Notebook: redesigning a three-helix minibinder against an AMP-binding enzyme C-terminal domain

The most distinctive residue of this site is a phenylalanine near the end of the target's last long helix, where aromatic and other nonpolar side chains of the binder gather around it. The target is an AMP-binding enzyme C-terminal domain-containing protein, and the binder is a 90-residue minibinder. Both the complexes and the binding outcomes in these notes are computed from models of target and binder; nothing here is measured.

Target sequence: MKVAGHRLGTYELESALVQHNTVAEAAVVGIPDEVKGEIPVAFVILRQGYQPNGELAKQLNDWVRERVGPIASLKNVYFVTQLPKTRSAKIMRRVVQAVAVGKPIGDVTTLEDEASVEEVKHAYTEFQKEVSR

Starting binder sequence: GEKERQRILASALFNFVLKFLRVLYKELRAAKKDKKAKKAEKKERLRRKLKEAWYNFGMETVKELKKNGFSKKEIKEFFKKALAKLEALQ

That phenylalanine is the target's F127. In the starting model the binder's W54, Y55, M59, V62 and F79 all touch it. Along the same target helix lie V120 and Y124, also nonpolar or aromatic, and the acidic E118, E119 and E126, which face basic binder residues such as K43, R47 and K51. The other half of the site is a nonpolar patch around the target's F43, Y78, P84 and V99, covered mostly by the binder's first helix. Each step below makes one mutation in the best design so far, which at the outset is the starting design.

Step 1. The mutation is L18E. L18 sits on the binder's first helix, and its side chain rests against the target's P84 and V99. Binding is evaluated for L18E, which is predicted to hurt it badly, so the mutation is dropped. The model no longer settles on a dependable placement for the binder, and no new contacts can be read with confidence. A likely reason is that glutamate brings a negative charge to a spot where leucine met only nonpolar side chains.

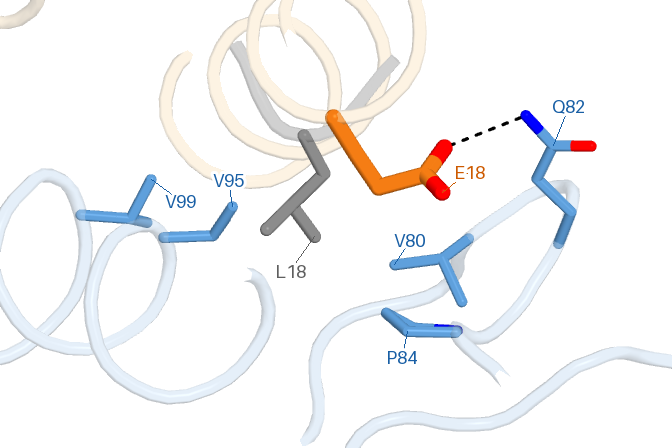
Close-up of L18E, with the old side chain in gray, the new one in orange and the target's V80, Q82, P84, V95 and V99 in blue. Here and below, any dashes link polar atoms that lie close in one sampled model; only those that persist from model to model count as bonds in the text.

Step 2. The mutation is F14L. F14, one turn before L18 on the first helix, touches the target's F43, Y78, V99 and A100. In terms of binding, F14L is a predicted step backward from the best design so far, and F14 stays. L14 still meets F43 and Y78 but no longer reaches V99 or A100. Nearby, the binder's L18 picks up F43 and Y25 picks up V95, while K19 loses its hydrogen bond to T81. Leucine is smaller than phenylalanine and has no ring, which probably explains the narrower coverage.

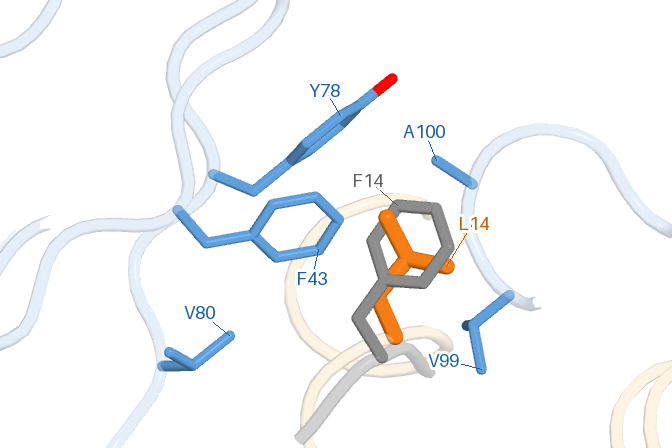
Close-up of F14L with the target's F43, Y78, V80, V99 and A100.

Step 3. The mutation is L89T. L89 is near the end of the binder's third helix, where its side chain touches the target's A98, V99 and I105 and its backbone hydrogen-bonds with the backbone of I105. For L89T, binding is predicted to hold about steady versus the best design so far, and the mutation is not carried forward. T89 keeps V99, I105 and the backbone hydrogen bond, and gives up only A98. The preserved backbone link may be part of why the smaller, more polar side chain is tolerated.

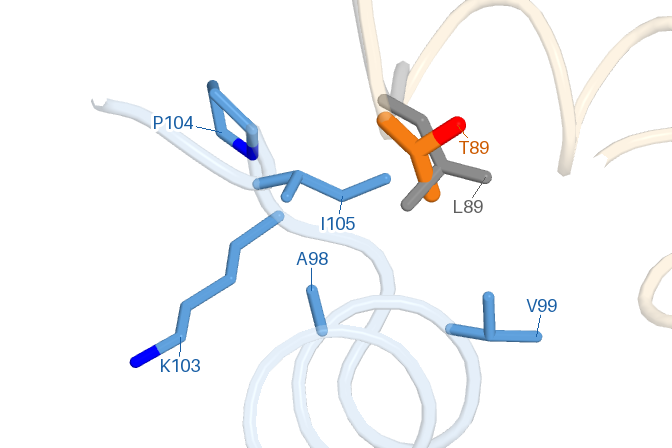
Close-up of L89T with the target's A98, V99, K103, P104 and I105.

Step 4. The mutation is K85L. K85, on the third helix, uses its side chain to hydrogen-bond to the backbone of the target's V99. Affinity annotation (K85L): a large predicted decline from the best design so far, which keeps its lysine. L85 rests against K103 instead, and the whole pose shifts: F14 leaves Y78 and A100 for V80 and L83, and V17 lets go of V99. Leucine's side chain cannot form a hydrogen bond, so the loss of that link is a plausible cause.

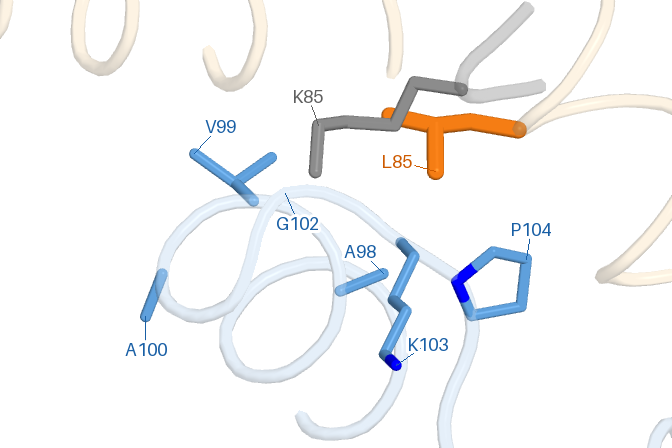
Close-up of K85L with the target's A98, V99, A100, G102, K103 and P104.

Step 5. The mutation is L89A, at the position already tried as threonine. L89 touches the target's A98, V99 and I105 and shares a backbone hydrogen bond with I105. Binding is evaluated for L89A, which is predicted to neither help nor hurt to any clear degree; the best design so far is unchanged. A89 retains the backbone hydrogen bond and a contact with I105, but loses A98 and V99. As with threonine, the side chain's bulk seems to matter little here, perhaps because the backbone link survives.

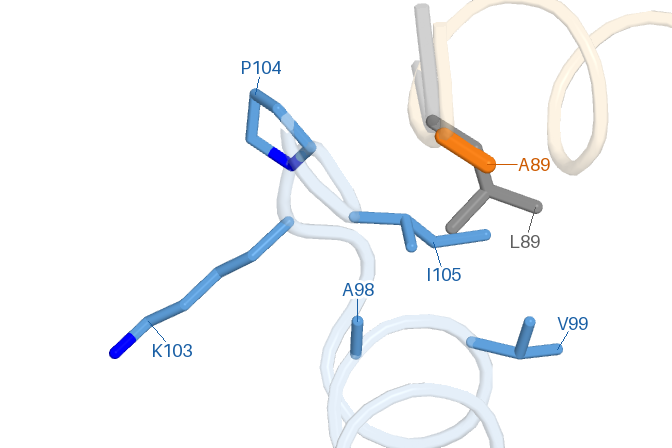
Close-up of L89A with the target's A98, V99, K103, P104 and I105.

Step 6. The mutation is K76E. K76 is on the third helix, by the far end of the target's last helix. Its backbone hydrogen-bonds to Q128, and its side chain both hydrogen-bonds to S132 and lies against it. In terms of binding, K76E is predicted to be neither a gain nor a loss relative to the best design so far, and lysine remains. E76 keeps both hydrogen bonds. Serine is uncharged, and that may be why reversing the charge costs so little.

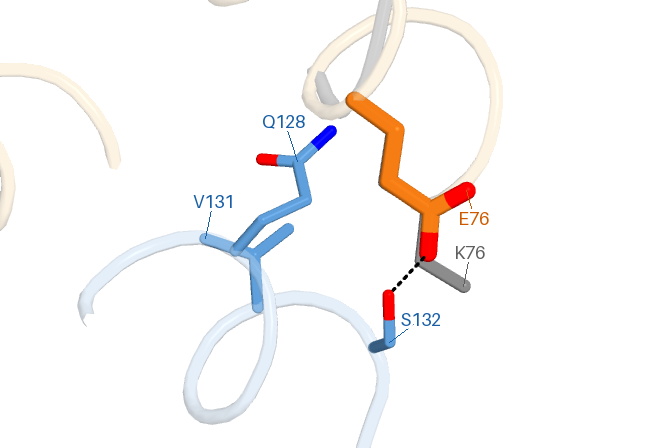
Close-up of K76E with the target's Q128, V131 and S132.

Step 7. The mutation is L18A, a return to the first-helix leucine that touches the target's P84 and V99. For L18A, binding is predicted to deteriorate severely versus the best design so far, and L18 stays. Once again the model finds no trustworthy placement. Alanine is nonpolar, so charge cannot be the whole story at this position: what alanine and glutamate have in common is the loss of leucine's greasy bulk, the likelier shared cause.

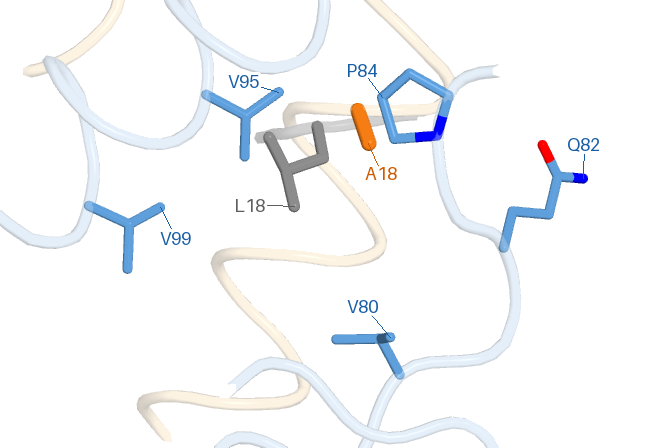
Close-up of L18A with the target's V80, Q82, P84, V95 and V99.

Step 8. The mutation is K80T. K80, one turn after K76 on the third helix, has only marginal contact with the target's Y124 and Q128. Affinity annotation (K80T): no clear departure predicted from the best design so far, which goes on without it. T80 gains a hydrogen bond to Y124, while elsewhere K19 and R22 lose theirs to T81 and Q82. Those changes may roughly cancel, though the model cannot prove it.

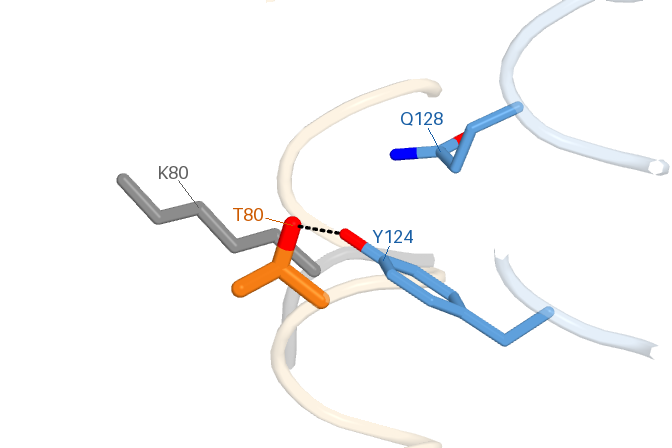
Close-up of K80T with the target's Y124 and Q128.

Step 9. The mutation is K76A. K76 hydrogen-bonds to the target's Q128 through its backbone and to S132 through its side chain. Binding is evaluated for K76A, which is predicted to leave it about the same, so the mutation is not kept. A76 merely grazes Q128, and both hydrogen bonds disappear. Taken with K76E, this suggests that the lysine's polar contacts contribute little to the predicted binding.

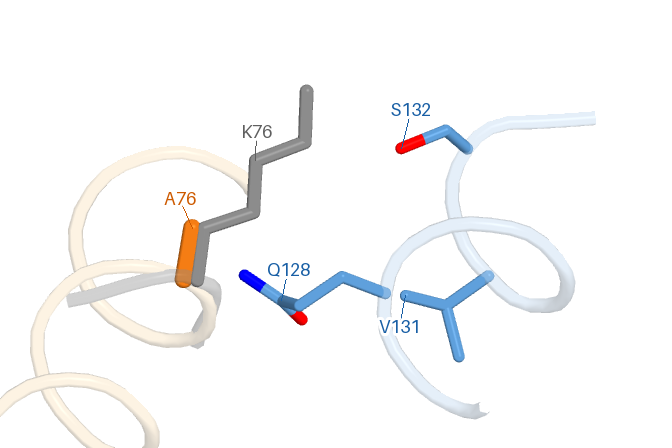
Close-up of K76A with the target's Q128, V131 and S132.

Step 10. The mutation is F20Y. F20, on the first helix, lies against V120 of the target's last helix. In terms of binding, F20Y is a predicted step backward from the best design so far, and F20 is retained. Y20 still touches V120, but F14 trades Y78 and A100 for V80 and V96, and L18 loses V99. Tyrosine adds a polar hydroxyl beside a nonpolar valine, which may be what disturbs the fit.

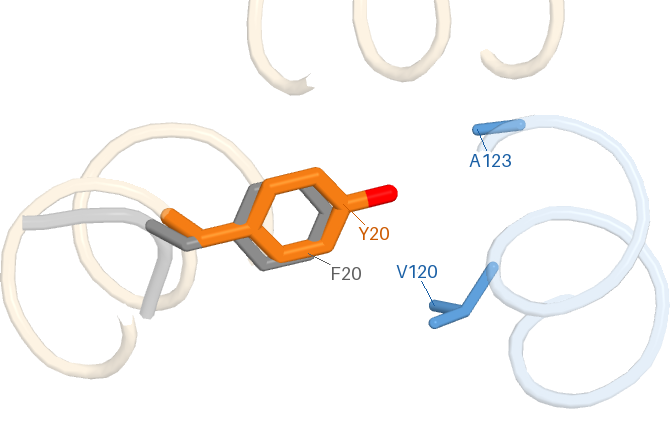
Close-up of F20Y with the target's V120 and A123.

Step 11. The mutation is L46A. L46, on the second helix, lies against the target's E119. For L46A, binding is predicted to deteriorate versus the best design so far, and leucine stays. A46 has no lasting contact with the target. K43 also loses its salt bridge with E118, and K19 its hydrogen bond to T81, although L18 gains F43 and V96. Alanine is probably too small to fill leucine's place.

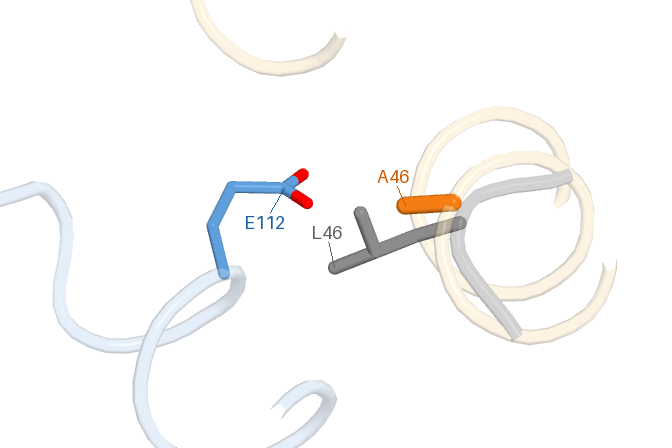
Close-up of L46A, with the old binder laid onto the new pose and the target's E112 drawn.

Step 12. The mutation is A88E. A88, near the end of the third helix, only grazes the target's G102, K103 and P104. Affinity annotation (A88E): no clear departure predicted from the best design so far, which keeps alanine. E88 grazes the same three residues. Opposite charges could in principle attract here, but the model shows no salt bridge between E88 and K103, in keeping with the flat result.

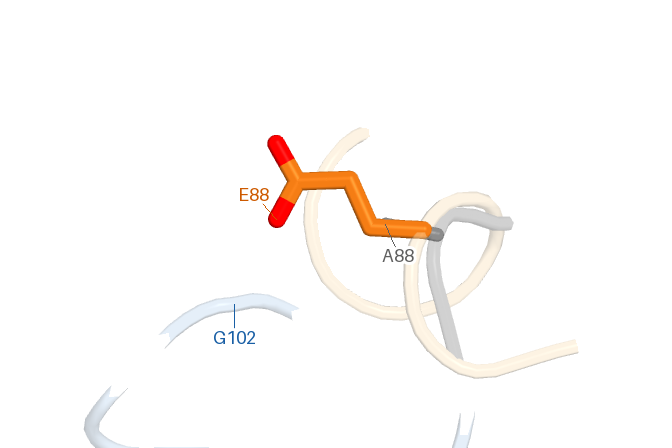
Close-up of A88E with the target's G102.

Step 13. The mutation is K76L. K76 has its backbone hydrogen bond to the target's Q128 and its side-chain contacts with S132. Binding is evaluated for K76L, which is predicted to help it. The mutation is carried forward, and the best design so far now contains L76. The backbone hydrogen bond to Q128 remains, S132 is given up, and the new side chain lies against V131. Leucine offers nonpolar bulk to a nonpolar valine, something neither glutamate nor alanine supplies, and that is the likely source of the gain.

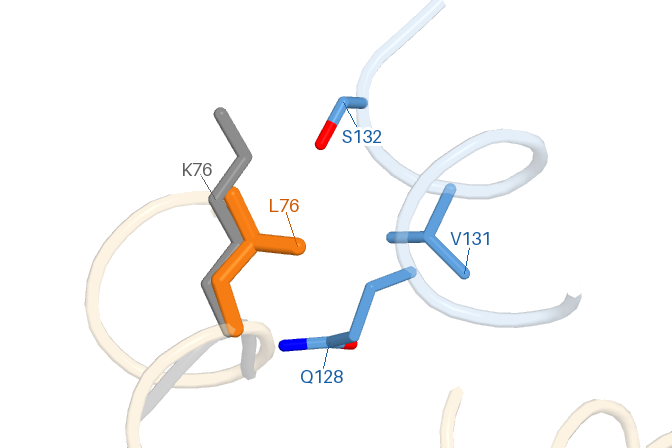
Close-up of K76L with the target's Q128, V131 and S132.

Step 14. The mutation is F79L, made in the design carrying L76. F79, on the third helix, touches the target's Y124 and F127. In terms of binding, F79L is predicted to be a large step backward from the best design so far, and F79 stays. L79 touches the same two residues, so the contacts alone do not explain so big a drop. The loss of an aromatic ring between two aromatic target residues is a reasonable suspect.

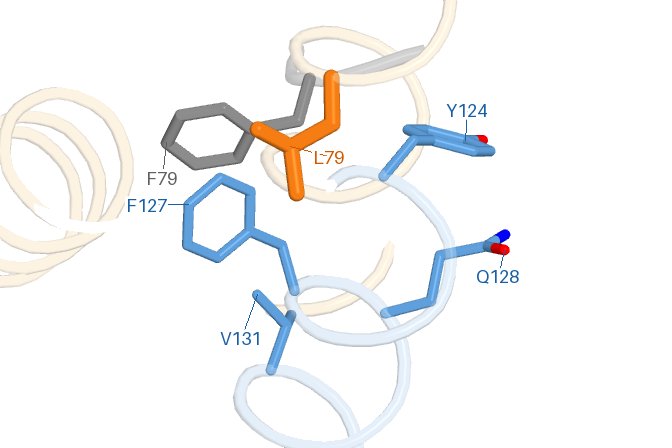
Close-up of F79L with the target's Y124, F127, Q128 and V131.

Step 15. The mutation is K51M. K51, on the second helix, lies against the target's H122 and A123. For K51M, binding is predicted to deteriorate versus the best design so far, and lysine is kept. M51 holds both contacts and adds E126, yet the outcome is worse. Methionine carries no positive charge to set against the acidic E126, which may outweigh the extra contact.

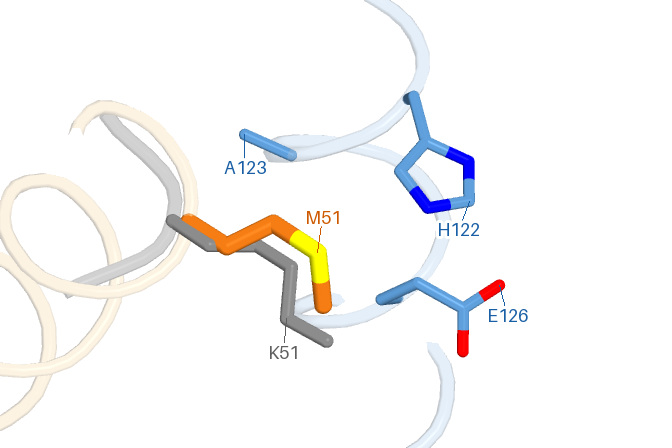
Close-up of K51M with the target's H122, A123 and E126.

Step 16. The mutation is R47K. R47, on the second helix, forms a salt bridge with the target's E119 and also touches H122. Affinity annotation (R47K): a predicted decline from the best design so far, which retains arginine. K47 keeps the salt bridge but loses H122, and its neighbors L46 and L50 come away from E119. Since the charge is unchanged, arginine's larger side chain is the likelier difference.

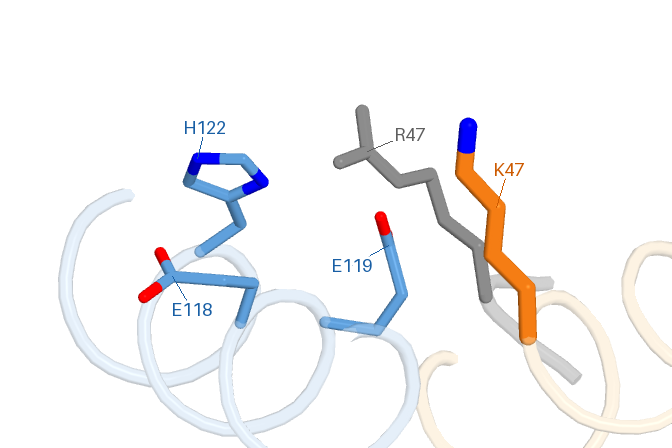
Close-up of R47K with the target's E118, E119 and H122.

Step 17. The mutation is G58S. G58, toward the end of the second helix, has only a faint contact with the target's F127. Binding is evaluated for G58S, which is predicted to hurt it, and glycine stays. S58 has no lasting contact of its own, Y55 loses F127, and L50 loses E119. The contacts show what is lost but not why so small a change causes it.

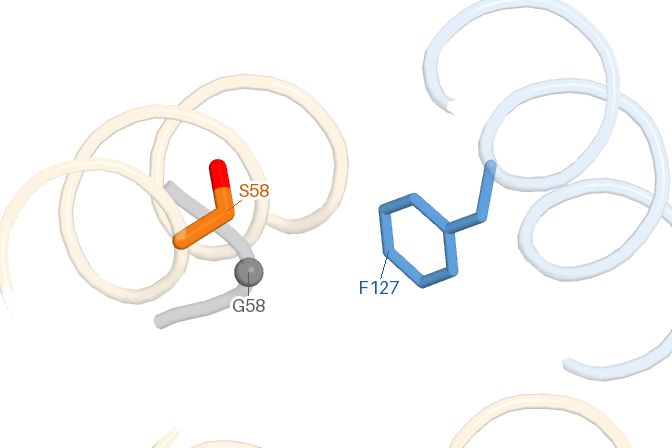
Close-up of G58S with the target's F127.

Step 18. The mutation is L18F. In the design carrying L76, L18 touches the target's F43, P84, V96 and V99. In terms of binding, L18F is a predicted improvement over the best design so far, and it is carried forward. F18 keeps all four contacts and adds V80 and L83. R22 gains a hydrogen bond to Q82 but leaves P84. Phenylalanine is larger than leucine and still nonpolar, which fits the wider coverage.

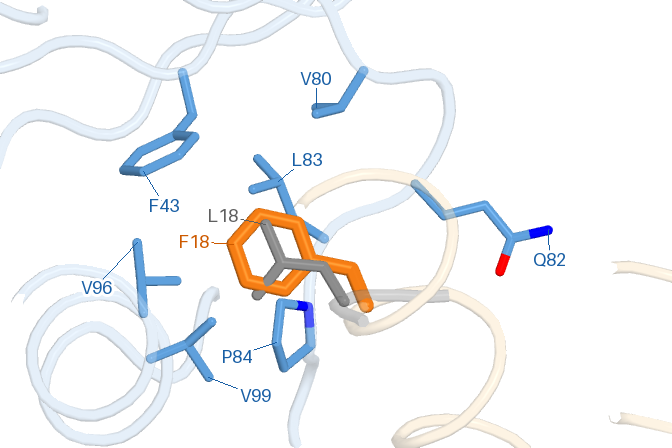
Close-up of L18F with the target's F43, V80, Q82, L83, P84, V96 and V99.

The overall best design is the start with K76L and L18F together, and its binding is predicted to be far better than the starting design's.

Final binder sequence: GEKERQRILASALFNFVFKFLRVLYKELRAAKKDKKAKKAEKKERLRRKLKEAWYNFGMETVKELKKNGFSKKEILEFFKKALAKLEALQ

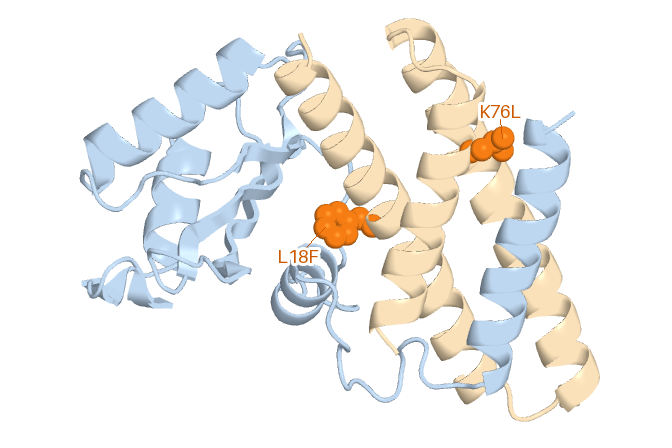
The whole final complex, with the target in pale blue, the binder in pale orange and the side chains that differ from the start shown as orange spheres.

What this target wants, as far as the predictions go, is a large nonpolar surface held in place by a few well-placed polar links. On the binder's first helix, position 18 carries the most weight of those tried: it favors a big nonpolar side chain, with phenylalanine ahead of leucine, while alanine and glutamate are both badly disfavored. Positions 14 and 20 favor phenylalanine over the single alternative tried at each. On the third helix, F79 should stay aromatic beside Y124 and F127, and K85 should keep a side chain able to hydrogen-bond to the backbone of V99. Position 76 tolerates lysine, glutamate or alanine but favors leucine, which can reach V131.

On the second helix, the predictions favor leucine at 46, arginine at 47 and lysine at 51, opposite an acidic stretch of the target, and glycine at 58 for reasons the contacts leave open. Positions 80, 88 and 89 look forgiving, at least toward the changes tried. What to avoid is charge or lost bulk at position 18, the trimming of aromatic side chains that face the target's nonpolar patches, and the loss of positive charge near its glutamates. Counting contacts is not enough: K51M gains one and F79L keeps its own, yet both are predicted to bind worse.